The site on this blue (type 1) copper domain-containing protein from Hyphomicrobiales poses a problem of mixed chemistry. Its strands expose aromatic rings alongside both positive and negative charges, and the neighboring loops add small nonpolar patches. A binder has to cover the nonpolar surface without stranding the charges beside it. None of these nanobodies has been made or assayed, so every structure and outcome here is computed.

Target sequence: MALAGGAITGLALADVVQSVSQKGREFQPGEITIKRGQSIAIVNDDADLLHHAYLRTTAFSFDSGDQKPGARFEVAFTEAGTFTVRCAIHPKMKLVVTVQ

Starting nanobody: QVQLVESGGRLVQTGGSLRLSCAASGDTSSIYLMGWFRQAPGKEREFVAAIRWSGGSTYYADSVAGRFTISRDNAKNTVALQMNSLKPEDTAIYYCAADLLDDNDDGYGYWGQGTQVTVSS

The two are predicted to dock like this:
């Protein structure tokens, strides 16, 4: 099964190990720990708010585009470290992902 | 580091149009996102629109979608917000903000001073 949104030719498939809800203008949970190569799903559970999920570092980045109510975005974390995923629409929203 | 200067805020009547501009200076090659936020009296600052510096993807709050357009000038470090069909609830101080590629912490780390938009009935 190829990973949505992140698969490159020849990469191993990874299952989604964590679902993170965008609800109440928060990422819930707001902090998670996963292993390198694992994926998360970010789901907009706010019925009437647009959200967004992005990470921008020079080595690793992604951008979900519009996360309309009910949208699901899956992303693999291939680098160890601590990463802060943000919403471009609600600047106080953050998700801290520790990748081991 | 970048500095952001907004301009164009003024009094307009309901149904009118207004164009805001934000000029960026300094280390503008590091910009990842530029956006507009607004704050009405007694309310929290809220997102209005943003544009990806690379690729030009745009994002809009539902309350302004279809009425406002964010754009950037490719030859300049300037972002504009074209505001059409203005309503009294659009009355606010409008702030330009930037998120830089290597900013590690709070997302939009750079903010302008704001420009007042007042929409009268």

Numbering runs sequentially along each chain, not by an antibody scheme. Edits are always to the binder, and each variant is made from and compared with the incumbent, the best design so far.

In the starting model, the binder's CDR1 lies over target Y54, CDR2 meets target H52 and D63, and CDR3 runs past target R56 and R86. Framework residues F37 and F47 rest against the target loop that carries A88, I89 and P91.

## Variant 1

D106K/G109Q comes out behind in the prediction. In CDR3, D106 only grazes target R86, and G109 has no lasting contact. The variant cannot be placed reliably on the target. Lysine near an arginine may be repelled, or losing glycine may constrain the loop. The starting design remains the incumbent.

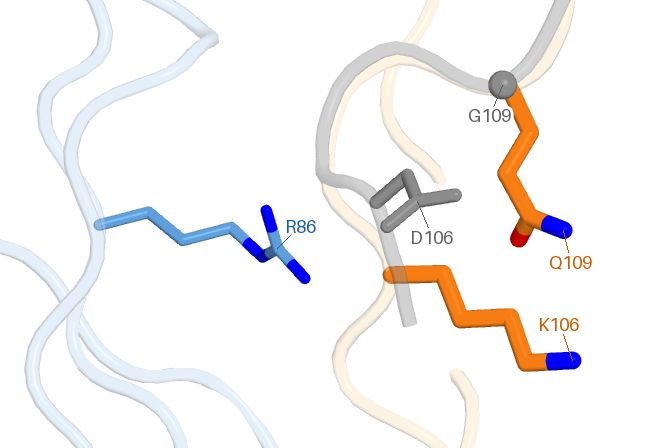
D106K/G109Q near target R86, with old side chains in gray, new ones in orange and target residues in blue. Only one of the repeated predictions is pictured each time, with dashes for its possible hydrogen bonds; some don't hold up in repeat predictions, and the text doesn't count them.

## Variant 2

Y59R/L100Q/Y108M is expected to hurt badly. In the incumbent, Y59 of CDR2 hydrogen-bonds to target H52 and D63. In CDR3, the L100 backbone bonds to target R56, and Y108 to the backbone of target A88. The variant has no dependable binding geometry. Removing both tyrosines is a plausible cause, though the edits cannot be separated, and none is kept.

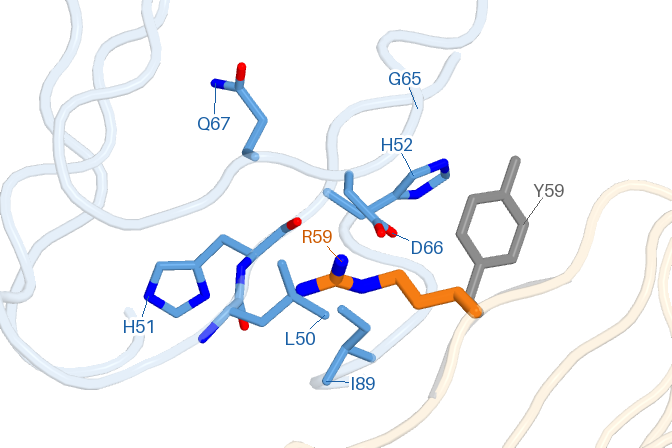
Y59R, overlaid on the earlier design's pose, near target H52, G65 and I89.

## Variant 3

With Y32L/D103K, the prediction falls far behind. Y32 in CDR1 lies against target Y54 and R56 and hydrogen-bonds to target D63, while the D103 backbone in CDR3 bonds to R56. The variant's placement is uncertain. Leucine lacks the flat ring and lysine brings positive charge toward R56, so either could be responsible. Both are dropped.

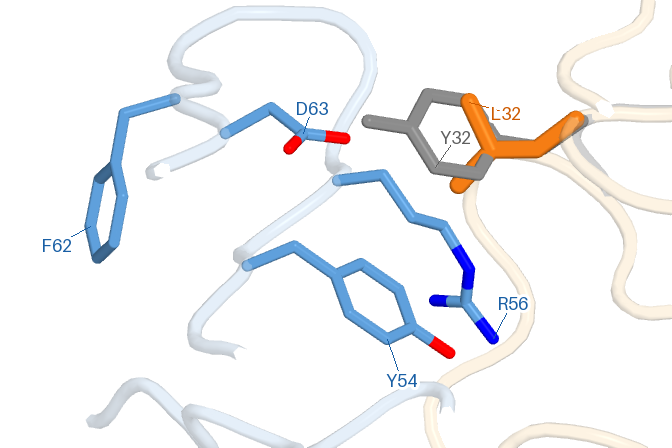
Y32L, overlaid on the earlier design's pose, with target Y54, R56 and D63.

## Variant 4

Y32D/D102S/D105E also comes out far behind in the prediction. It removes the same CDR1 ring, along with D102, which brushes target R56, and D105, whose backbone bonds to target R86. No reliable complex emerges. Suspicion grows around position 32, without proof, and the incumbent stays.

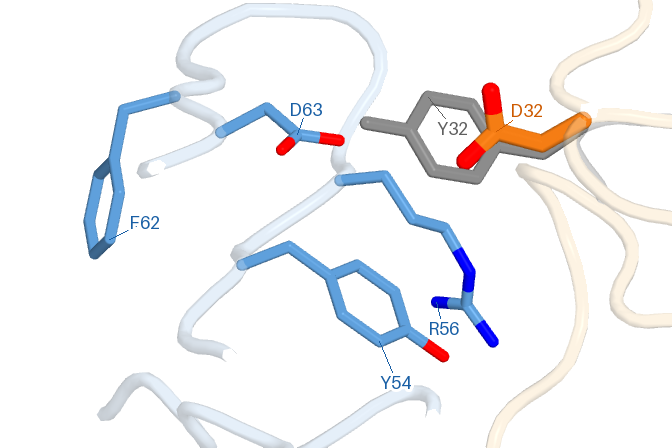
Y32D, overlaid on the earlier design's pose, with target Y54, R56 and D63.

## Variant 5

Y59F/L101I/D106E comes out ahead in the prediction and becomes the incumbent. F59 keeps its ring against target H52 but gives up the hydrogen bonds to H52 and target D63. I101 touches target R56 and T58 more lightly than leucine did, and E106 stays marginal at target R86. Elsewhere, binder Y108 gains contact with target P91. The hydroxyl at 59 appears dispensable, but these contacts do not reveal which edit supplies the gain.

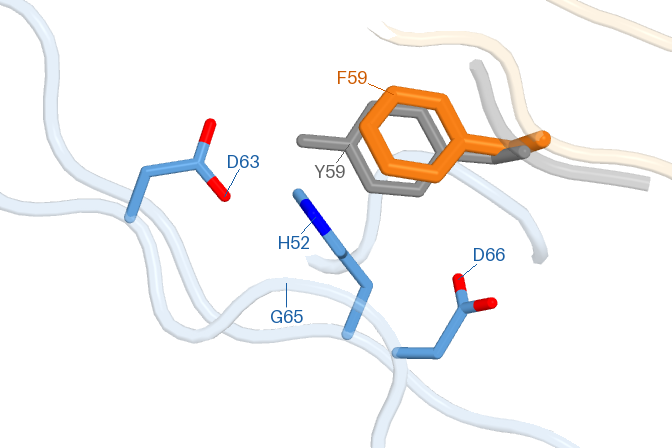
Y59F with target H52, D63, G65 and D66.

## Variant 6

L33V/D99A/D102A is expected to hurt a great deal and is set aside. L33 in CDR1 leans on target Y54. D99 in CDR3 hydrogen-bonds to that tyrosine and forms a salt bridge with target R56, whereas D102 is peripheral. The variant finds no convincing pose. Alanine can make neither of D99's bonds, which makes that edit a natural suspect.

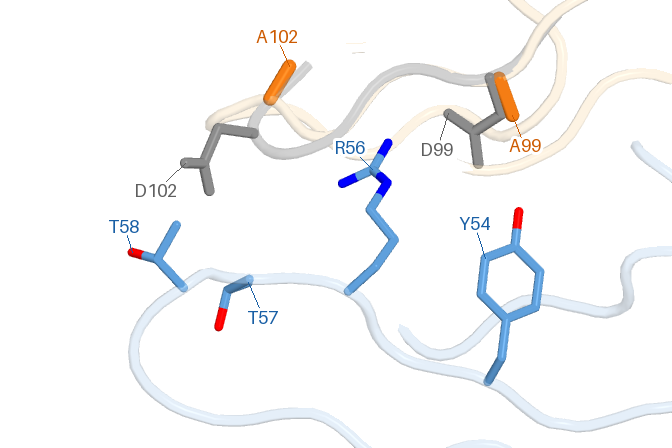
D99A/D102A, overlaid on the earlier design's pose, with target Y54, R56, T57 and T58.

## Variant 7

G107Q is expected to help, and it is carried forward. This CDR3 glycine only skims target R56 and R86. Glutamine reaches farther, lying against target R86 and P91 and hydrogen-bonding to target Y54 and the backbone of target C87. Binder D102 also gains a backbone-to-backbone bond with R56, and binder D103 bonds to target T58. In this loop, the neutral amide seems to fill available space and settle its neighbors.

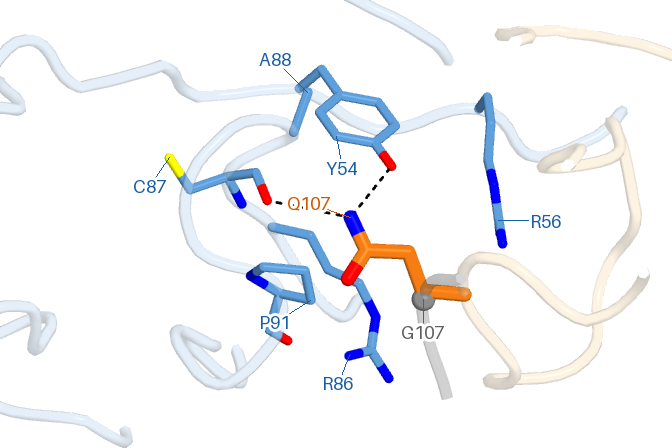
G107Q with target Y54, R86, C87 and P91.

## Variant 8

R52L comes out behind in the prediction. R52 in CDR2 forms a salt bridge with target D63, which leucine scarcely reaches. A second bridge, from binder D105 to target R86, also disappears. This single edit suggests that D63 benefits from a positive partner, and R52 stays.

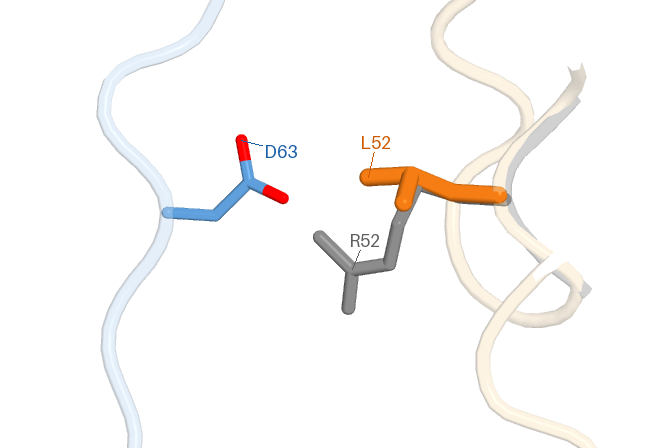
R52L beside target D63.

## Variant 9

The prediction puts Y32I/L33R/Q107K far behind, and the incumbent holds. All three original residues contact target Y54: Y32 and L33 through nonpolar surface, Q107 through a hydrogen bond. The variant cannot be positioned with confidence. It loses a ring and adds positive charges near the target's arginines, either of which could be costly.

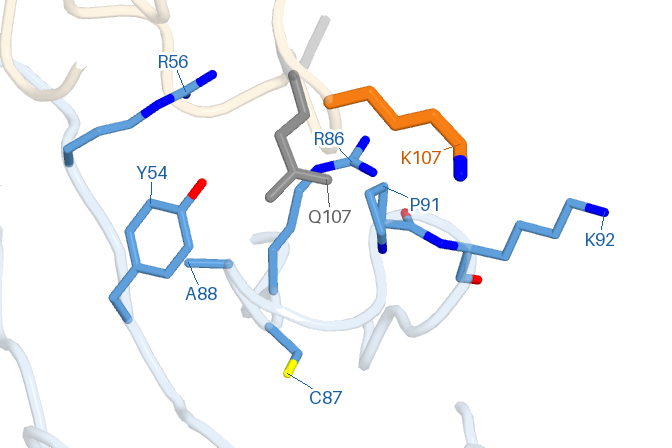
Q107K, overlaid on the earlier design's pose, with target Y54, R56, R86 and P91.

## Variant 10

R52Y/I101D/Y108I is expected to hurt severely and is discarded. In the incumbent, R52 pairs with target D63, I101 rests on target R56, and Y108 meets target P91 and the A88 backbone. No trustworthy pose remains. With a charge pair, a nonpolar side chain and a hydrogen-bonding ring all removed, the blame cannot be assigned.

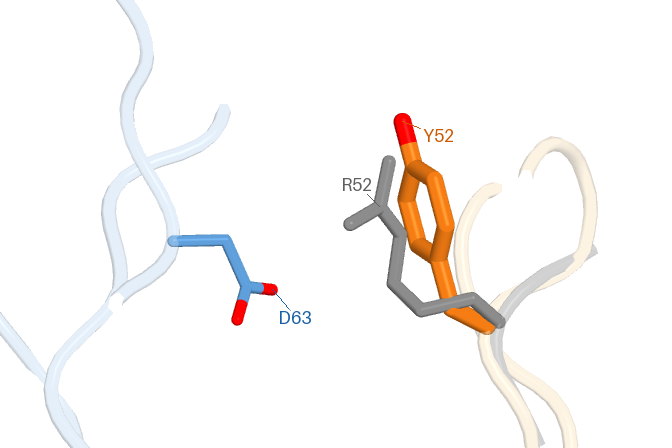
R52Y, overlaid on the earlier design's pose, beside target D63.

## Variant 11

F59Y/I101K/Q107G lands far behind in the prediction and is not kept. It alters the ring that touches target H52 and I89, removes the glutamine's bonds, and puts lysine where isoleucine meets target R56. The binding geometry is unresolved. Since the starting design accommodates Y59 and G107, repulsion between K101 and R56 is the likeliest explanation, though it is not isolated.

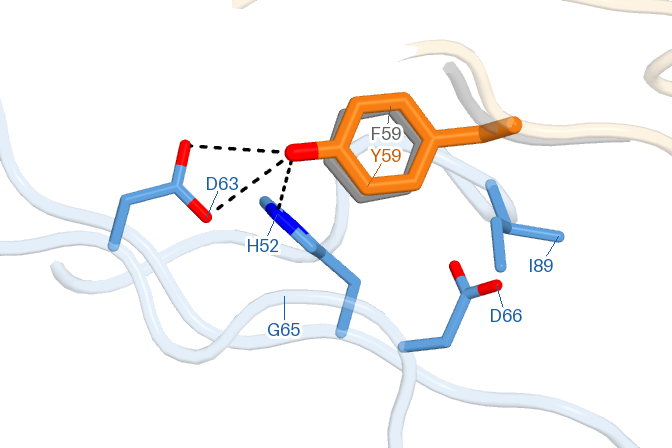
F59Y with target H52, D63, G65 and I89.

## Variant 12

Y32F/L33F comes out ahead in the prediction, giving a new incumbent. F32 preserves the contacts with target Y54 and R56 while losing the hydrogen bond to target D63. Where L33 met only Y54, F33 also reaches target H52 and A88. Broader aromatic coverage may account for the gain, although the two edits arrive together.

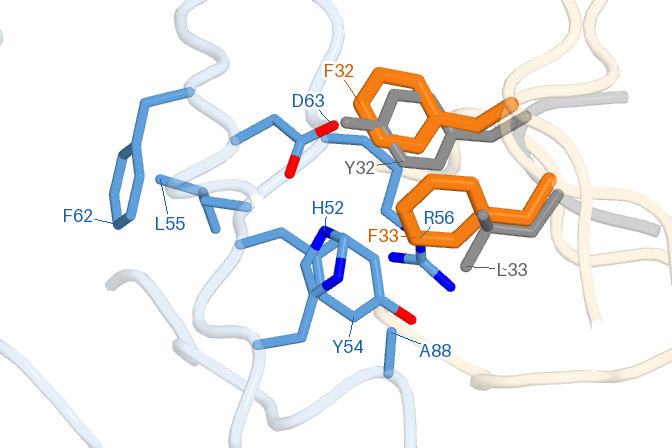
Y32F/L33F with target H52, Y54, R56, D63 and A88.

## Variant 13

I101W/D103N is expected to hurt considerably. Tryptophan keeps isoleucine's contacts with target R56, T57 and T58 and extends to target S61. N103 loses the aspartate's hydrogen bonds to T58 and instead bonds to R56 through its backbone. Other contacts shift, with binder D99 no longer lying against target Y54, nor binder D105 against target T84. The bulkier ring may displace CDR3, or the lost T58 bonds may matter more. Neither edit is retained.

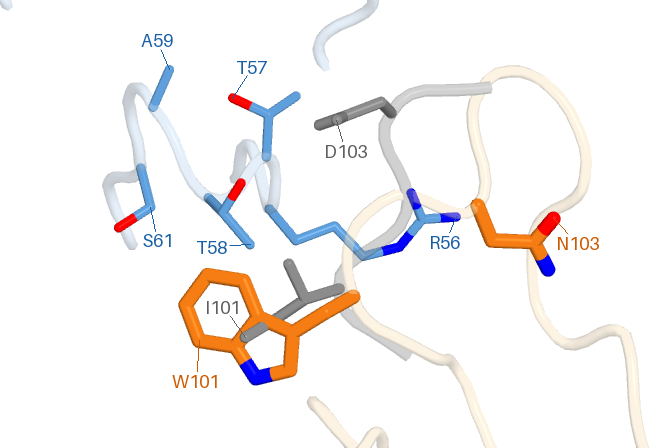
I101W/D103N with target R56, T57, T58 and S61.

## Variant 14

F32D comes out far behind in the prediction. Aspartate gains a salt bridge with target R56 but loses the ring's contact with target Y54. Meanwhile, binder D99 loses its own bridge to R56, the binder's L100 backbone loses its bond there, and binder R52 ends up close to that like-charged residue. The new charge pair apparently disrupts a better arrangement. F32 stays.

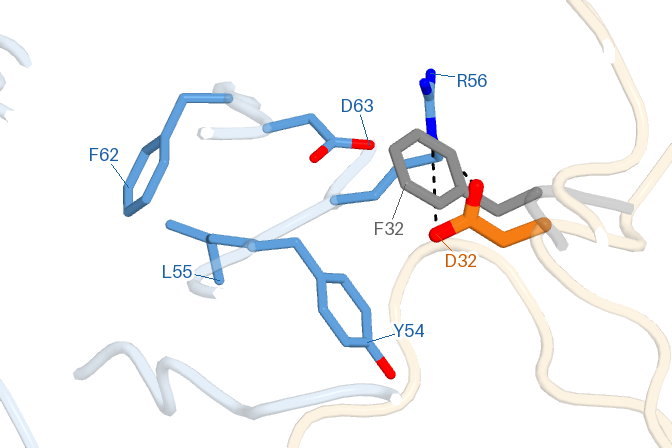
F32D with target Y54, R56 and D63.

## Variant 15

G55S/D102E/Q107G is expected to help and takes over as incumbent. Position 55 in CDR2 makes no stable contact before or after. E102 keeps the backbone-to-backbone bond with target R56 and adds another from its backbone, while binder N104 also gains a bond to R56. Glycine at 107 surrenders the glutamine's bonds to target Y54 and C87, and binder D105 loses its bridge to target R86. A closer fit around R56 may outweigh these losses, but no single edit can be credited. Glutamine's earlier benefit may depend on the surrounding sequence.

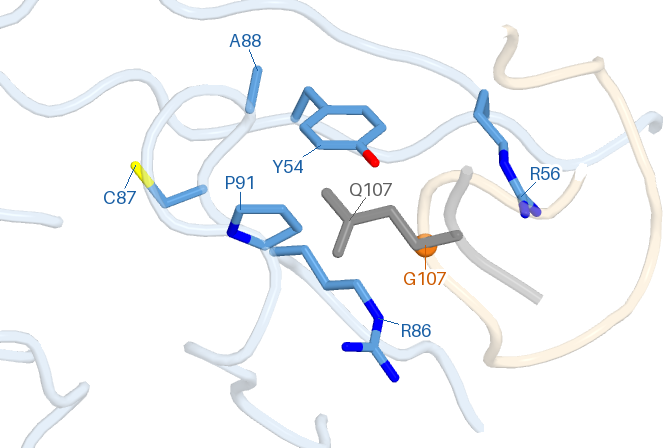
Q107G with target Y54, R56, R86, C87 and P91.

## Variant 16

R52Y/D99L/L100W falls far behind in the prediction, leaving the incumbent in place. It removes the salt bridges from R52 to target D63 and from D99 to target R56, and adds bulk at L100, whose backbone bonds to R56. The model offers no secure placement, plausibly because the replacements cannot pair with the target's charges.

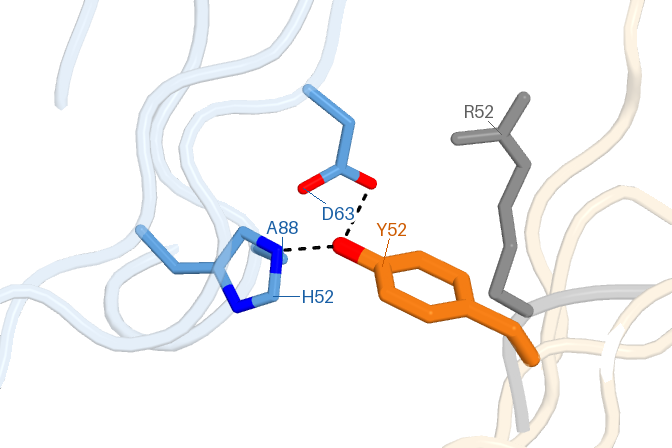
R52Y with target H52, D63 and A88.

## Variant 17

F33W/Y108H is expected to hurt heavily and is dropped. F33 fits against target Y54, D63 and A88, while Y108 covers A88 and target P91 and bonds to the A88 backbone. The variant has no well-defined pose. Tryptophan may be too large, or histidine too short to replace tyrosine.

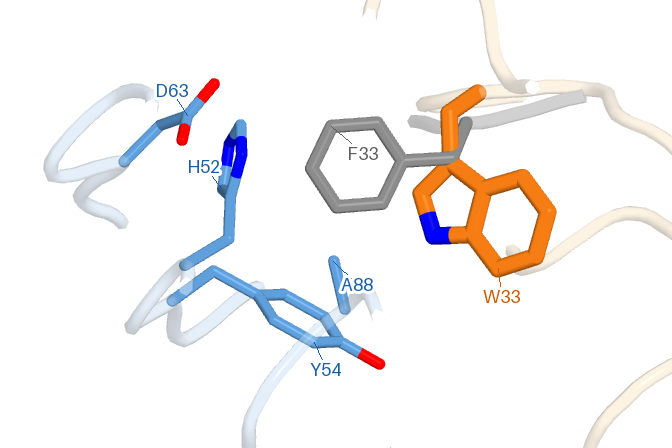
F33W, overlaid on the earlier design's pose, with target H52, Y54, D63 and A88.

## Variant 18

Y108K comes out far behind in the prediction and is not adopted. The tyrosine supplies both a ring against target A88 and P91 and a hydrogen bond to the A88 backbone. With lysine, no reliable pose is found. This edit alone is enough, suggesting that a flexible, charged chain is a poor match for this nonpolar patch.

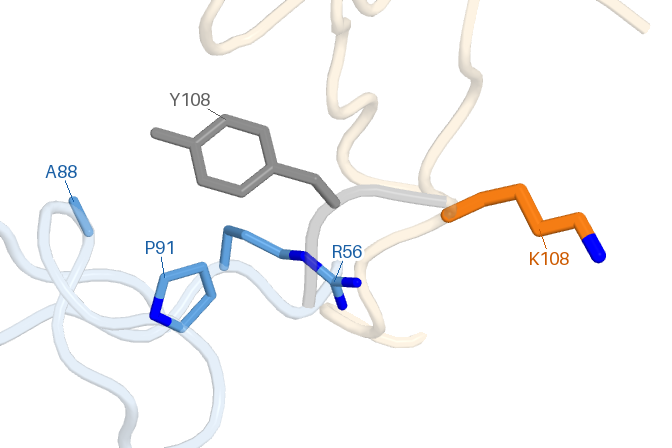
Y108K, overlaid on the earlier design's pose, with target R56, A88 and P91.

## The resulting design

The best design is variant 15, which carries Y32F/L33F/G55S/Y59F/L101I/D102E/D106E. It comes out far ahead of the start in the prediction, and its interface is modelled with confidence.

Final nanobody: QVQLVESGGRLVQTGGSLRLSCAASGDTSSIFFMGWFRQAPGKEREFVAAIRWSSGSTFYADSVAGRFTISRDNAKNTVALQMNSLKPEDTAIYYCAADLIEDNDEGYGYWGQGTQVTVSS

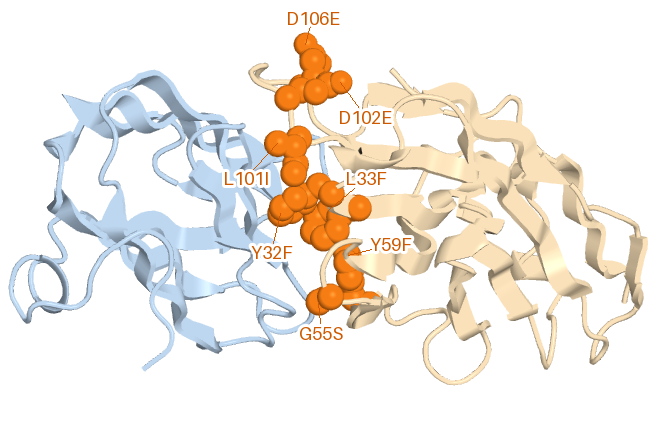
The final complex, with the target pale blue, the binder pale orange and side chains that differ from the start as orange spheres.

## What this target wants

The predictions favor aromatic rings on the target's flat and nonpolar surfaces. Binder F32 and F33 cover target Y54, F59 meets target H52, A88 and I89, and framework F37 and F47 rest on target P91 and I89. Hydroxyls appear unnecessary at binder positions 32 and 59, whereas tyrosine at 108 offers both a ring and a bond to the target backbone.

They also favor well-placed charge partners: binder R52 for target D63, and binder D99 for target R56 and Y54. Framework E44 pairs with target K92, though it is never varied. CDR3 surrounds R56 with backbone hydrogen bonds, lays a moderately sized nonpolar side chain beside it at 101, and holds target T58 through D103. Position 107 can be glutamine or glycine, depending on context.

The clearest things to avoid are aspartate at binder position 32, leucine at 52 and lysine at 108. Evidence from combined edits also argues against new positive charges in CDR3, removing D99, and tryptophan at 33, 100 or 101. An added contact, even a salt bridge, is not expected to help if it unsettles the arrangement around target Y54 and R56.